# A nanobody against a poppy phosphotransfer protein

The target is a histidine-containing phosphotransfer protein from Papaver, or possibly one domain of it. The site is a largely helical surface where nonpolar side chains lie among polar and charged ones.

Target sequence: MQGTLIRQQYDELVRMRGVVGLDFIVNVLTTFCNDMDDIISKLETQHMMRHPYIRPKWIEKIKESSHYVGSDKVTEACNEYQKAKKQRKAAKCERALLQLRREFNHVKSEFLEIIELERKIIRIQLQGPDTPAESTGSSSPRQP

Starting nanobody sequence: EVQLVESGGGLVQAGGSLRLSCVASGITSPRFMQAWYRQPPGNERDWVATIVLIVEYYADSVKGRFTVSRDNAKNTLYLQMNSLEPEDTATYYCWDDNNKIWGQGTLVTVSS

Residues are numbered sequentially along each chain, not by an antibody scheme. All structures and changes in binding described here are computed, not measured. Each mutant carries one substitution and is compared with the reference, the best design so far.

## Contacts from CDR1 and CDR2

After M33R, the binder is predicted to hold the target far more loosely than the starting design does. In CDR1, M33 rests against target E12, L13 and M16. Arginine might seem a partner for E12, but the mutant has no reliably modelled binding position. Placing a charge beside leucine and methionine is probably too costly.

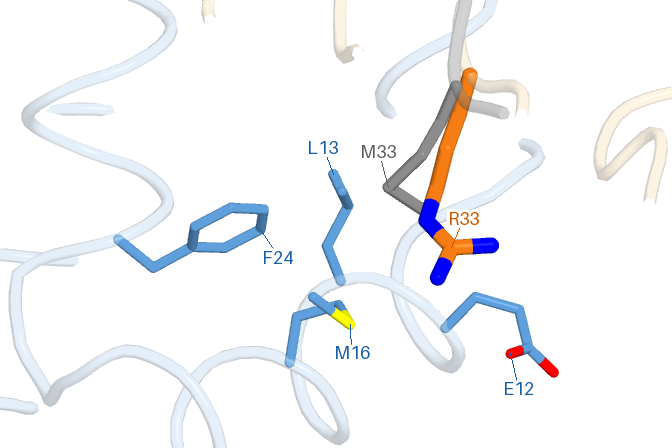
M33R near target E12, L13, M16 and F24, with the old side chain gray, the new one orange and target residues blue. Only one of the repeated predictions is pictured each time, with dashes for its possible hydrogen bonds; the text follows the consensus of the predictions, so the two can differ.

In a word, the prediction for Y57F is better. This CDR2 tyrosine lies against target V20, F24 and V28 and hydrogen-bonds to N27. Phenylalanine gives up the bond but touches all four, while binder I54 loses contact with target T31. The mostly nonpolar patch seems to prefer a ring without a hydroxyl. This mutant becomes the reference.

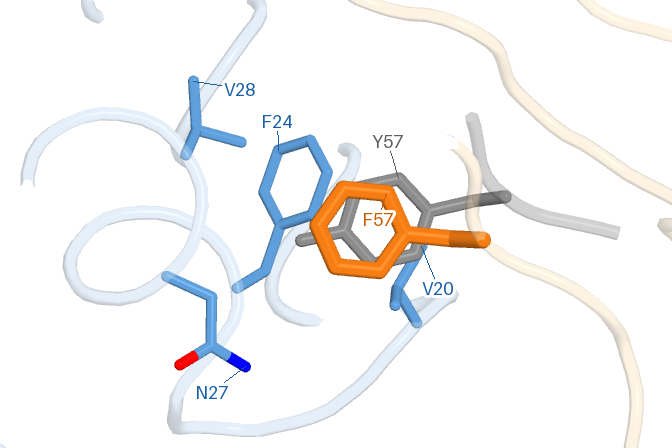
Y57F beside target V20, F24, N27 and V28.

The model estimates that F32Y leaves binding about unchanged. The binder's F32, in CDR1, contacts target I6, Q9 and L13. Tyrosine keeps these, reaches L5 and Y68, and hydrogen-bonds to the backbone of Q9. The extra contacts bring no clear benefit, so phenylalanine stays.

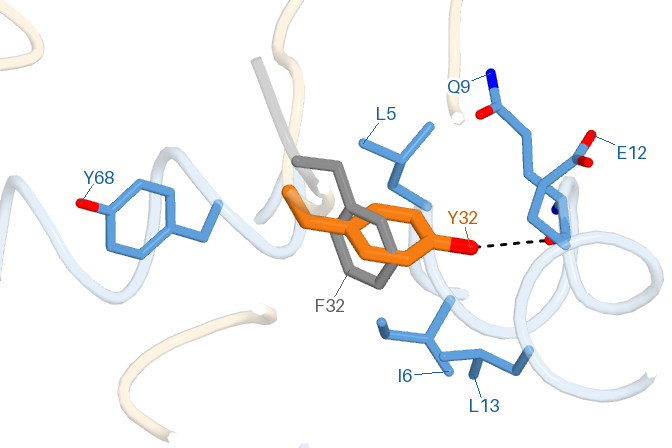
F32Y among target L5, I6, Q9, L13 and Y68.

With L53F, the binder is expected to grip more tightly than the reference. L53 of CDR2 sits among target I6, V28, F32, Y68 and V69. Phenylalanine exchanges I6 for L5 and L29, and probably fills this hydrophobic pocket more fully. Elsewhere, binder F32 shifts from target I6 to L5, binder N98 gains a hydrogen bond to Q8, and binder K100 loses its salt bridge to E12. The substitution is kept.

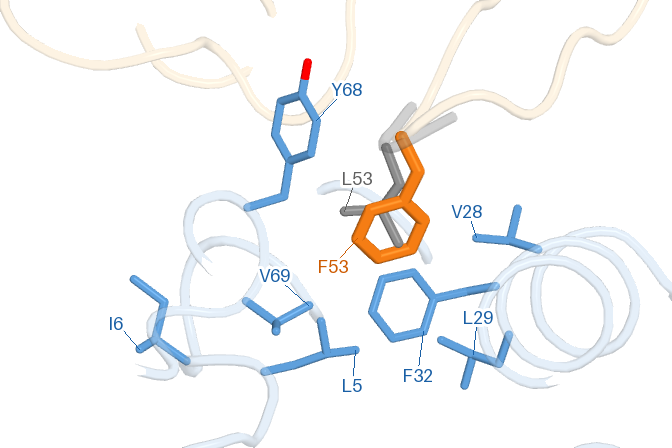
L53F among target L5, I6, V28, L29, F32, Y68 and V69.

For I54S, next door, the computed verdict is better. Isoleucine merely leans against target K61, whereas serine hydrogen-bonds to it. A small polar group plausibly suits this charged neighbor more than a branched hydrocarbon does. The reference now carries Y57F, L53F and I54S.

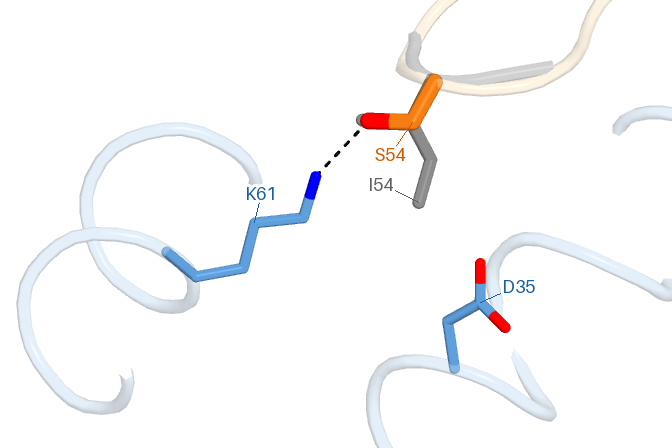
I54S near target D35 and K61.

## Around the target's M16, Q9, F24 and Q8

The model estimates that T50S sharply diminishes binding. T50 of CDR2 presses against target M16, which serine, one methyl group smaller, hardly reaches. Framework W47 picks up contact with M16, but binder F32 loses target L5 and binder M33 loses F24. The methyl group may support the fit well beyond its own contact.

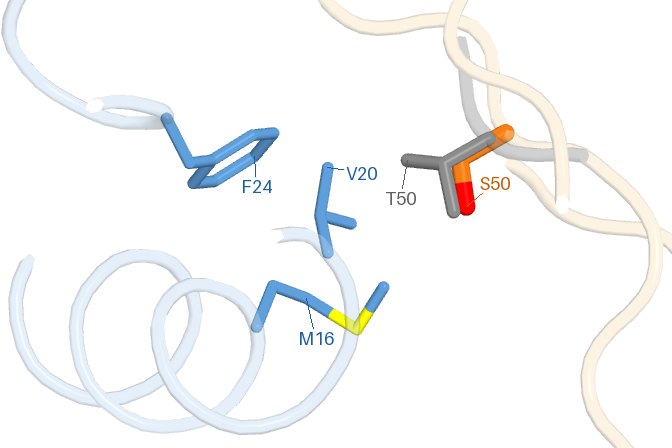
T50S beside target M16, V20 and F24.

After F32T, the binder's predicted hold is looser than that of the reference. Its phenylalanine by now spans target L5, Q9, L13 and Y68. Threonine offers only a hydrogen bond to Q9, and binder M33 slips off target F24. One polar bond apparently cannot replace the broad surface of the ring.

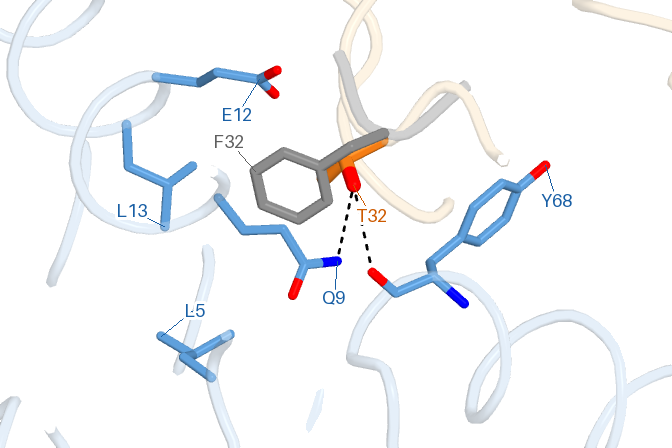
F32T near target L5, Q9, L13 and Y68.

The prediction for V52P is neutral. Proline, similar to valine in bulk, preserves this CDR2 position's contacts with target F24 and V28. Binder R31 gains hydrogen bonds to target Q9, while binder F32 loses L5 and L13, and framework R70 loses its hydrogen bond to Y68. These changes may cancel, and valine is retained.

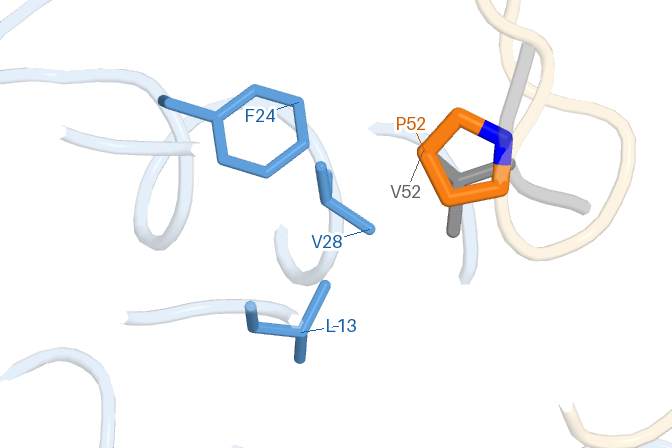
V52P beside target L13, F24 and V28.

By the model's estimate, T50I weakens binding. Isoleucine touches target M16 just as threonine does, and binder K100 regains its salt bridge to E12. However, binder M33 loses target F24 and binder N98 loses its bond to Q8. Since smaller and larger replacements both fall short, position 50 appears to need a close match to threonine's shape.

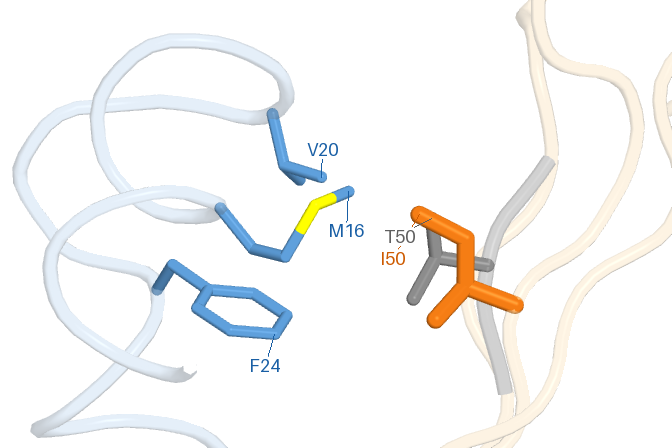
T50I beside target M16, V20 and F24.

With N98Y in CDR3, the binder is expected to hold about as tightly as the reference. Asparagine hydrogen-bonds to target Q8, and tyrosine lies against the same residue instead. Either kind of contact seems acceptable, and N98 remains.

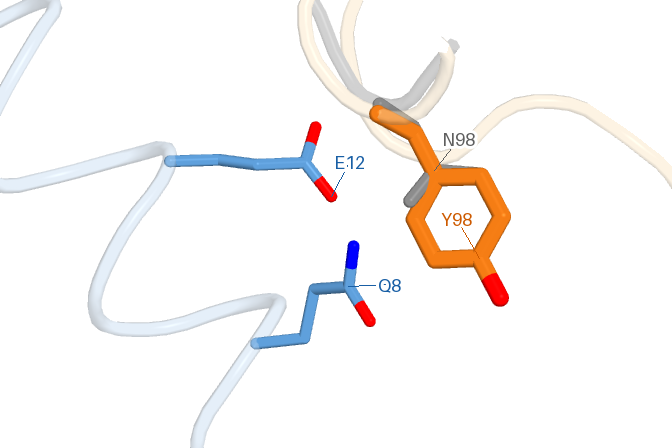
N98Y near target Q8 and E12.

## The tip of CDR2 and neighboring CDR1

In brief, the forecast for F53R is far worse. The binder's phenylalanine nestles among target V28, F32, Y68 and V69. Arginine keeps both aromatic partners but leaves the valines, forming a salt bridge with D35 and a hydrogen bond to S65. Binder F32, T50 and R70 also lose links to target L5, M16 and Y68, respectively. The new polar bonds evidently do not repay the lost hydrophobic packing.

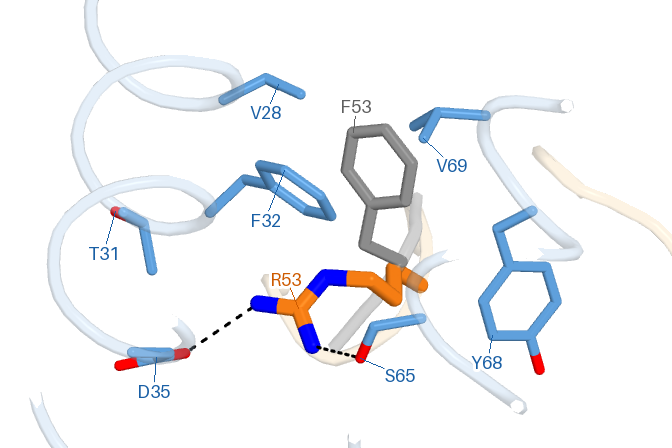
F53R among target V28, F32, D35, S65, Y68 and V69.

The model estimates that S54G reduces binding. Glycine loses serine's hydrogen bond to target K61, makes no lasting contact of its own, and may make the loop more flexible. Binder F32 and K100 gain contacts with target E12, and binder M33 with L13, but the links to target L5 and Q8 disappear.

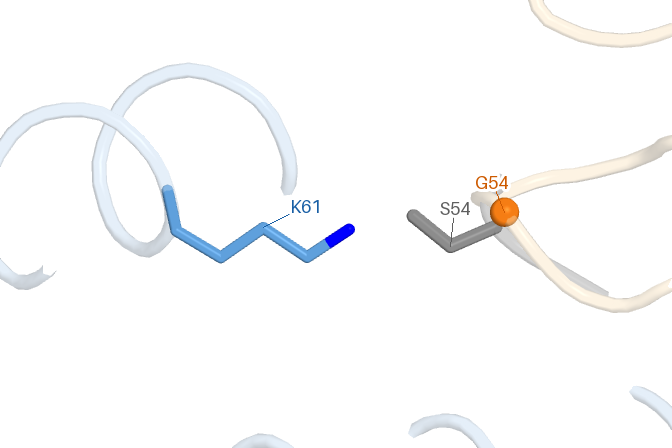
S54G near target K61.

After S54Y, the binder is predicted to hold more loosely than the reference. Tyrosine lies against target K61 without serine's hydrogen bond, while binder F32 loses target L5 and binder R70 loses its bond to Y68. As with isoleucine, a bulky, largely nonpolar group seems poorly suited to this spot.

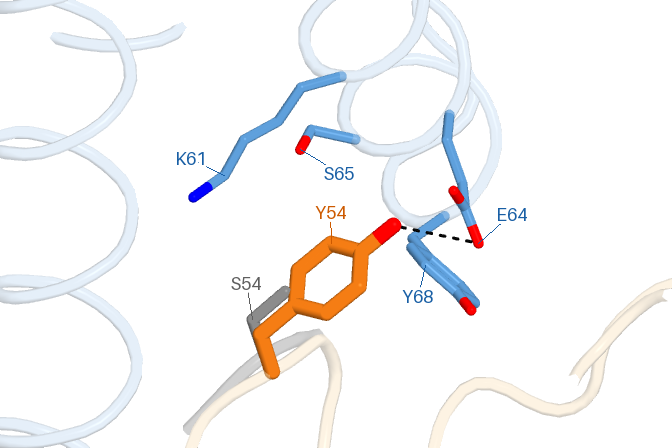
S54Y near target K61, E64, S65 and Y68.

For S54N, the computed verdict is neutral. Asparagine also touches target K61 without hydrogen-bonding to it, so that bond cannot be the whole explanation for serine's advantage. The variants together suggest that position 54 favors a compact polar side chain. Serine stays in the reference.

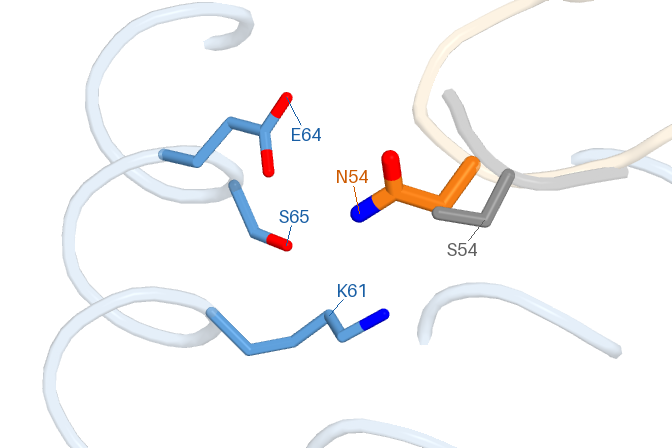
S54N near target K61, E64 and S65.

The model estimates that V52F greatly diminishes binding. Phenylalanine keeps valine's contacts with target F24 and V28 and extends to L13 and Y68. Meanwhile, binder F32 loses target L5 and L13, and binder P30 moves from Y68 to E64. Binder S54 and K100 gain polar links to target D35 and E12. The large ring probably crowds its CDR1 neighbors out of place.

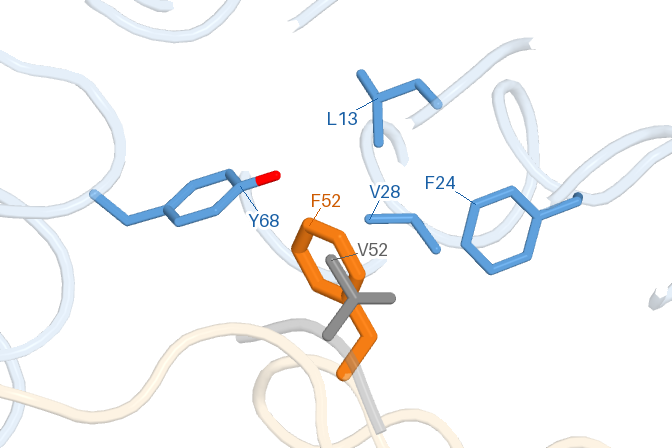
V52F among target L13, F24, V28 and Y68.

With F53Y, the expected grip is looser than that of the reference. Tyrosine retains target F32 and Y68 but trades V28 and V69 for T31, S65 and a hydrogen bond to D35. Binder F32 exchanges target L5 and Q9 for I6, binder T50 loses M16, and binder K100 pairs with E12. Like arginine's charged tip, the hydroxyl seems to draw the side chain toward the pocket's polar rim.

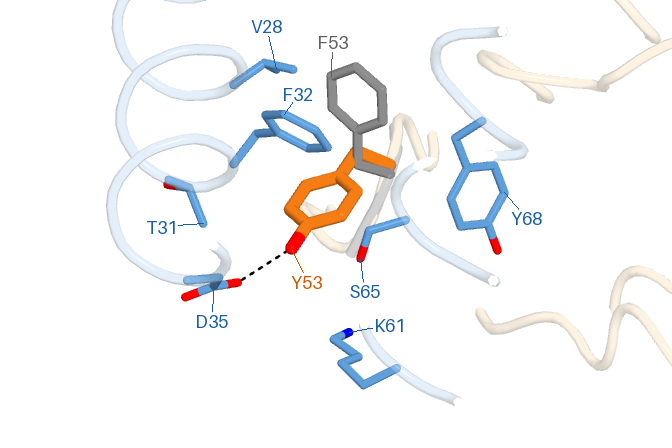
F53Y among target V28, T31, F32, D35, S65 and Y68.

In a word, the prediction for F32Y, made on the present reference, is worse. Tyrosine hydrogen-bonds to target Q9 and still touches Y68, but lacks phenylalanine's contacts with L5 and L13. Binder F53 gains target I6 and binder K100 bridges to E12, while binder N98 loses its bond to Q8. This substitution was neutral before L53F and I54S, so its effect appears to depend on its surroundings.

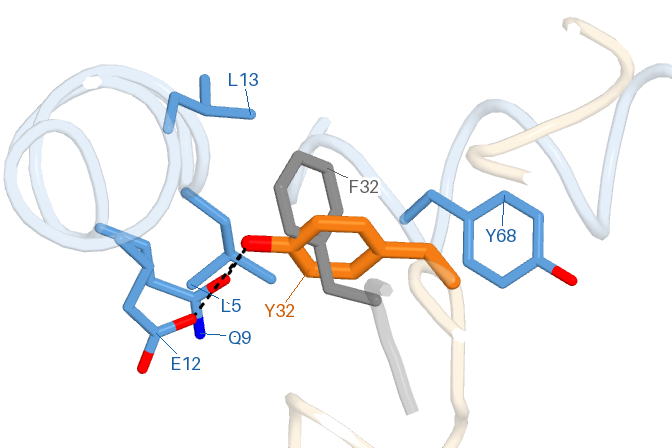
F32Y near target L5, Q9, L13 and Y68.

## What the target wants from a binder

The best design combines Y57F, L53F and I54S. It is predicted to bind far better than the starting nanobody, with a confidently modelled interface.

Final sequence: EVQLVESGGGLVQAGGSLRLSCVASGITSPRFMQAWYRQPPGNERDWVATIVFSVEFYADSVKGRFTVSRDNAKNTLYLQMNSLEPEDTATYYCWDDNNKIWGQGTLVTVSS

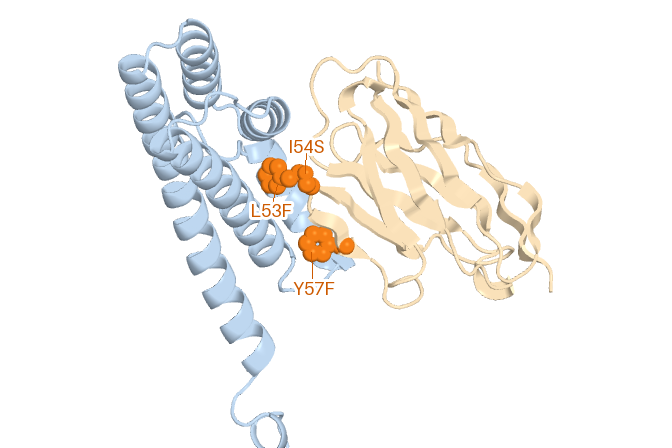
The final complex, with the target pale blue, the binder pale orange and side chains that differ from the start as orange spheres.

The predictions favor a hydrophobic center built on three binder phenylalanines: F32 against target L5, Q9, L13 and Y68; F53 against target V28, F32, Y68 and V69; and F57 against target V20, F24, N27 and V28. Between them, the fit favors methionine at binder position 33 and threonine at 50, both on target M16, and a compact nonpolar residue at 52. Toward the edge, position 54 does best with a small polar side chain beside target K61, while position 98 accepts asparagine or tyrosine.

The same predictions argue against arginine at binder positions 33 and 53, tyrosine at the three ring positions, threonine at 32, resizing 50, a large ring at 52, and glycine or bulky groups at 54. On this surface, an added hydrogen bond or salt bridge is not expected to compensate for disturbed hydrophobic packing.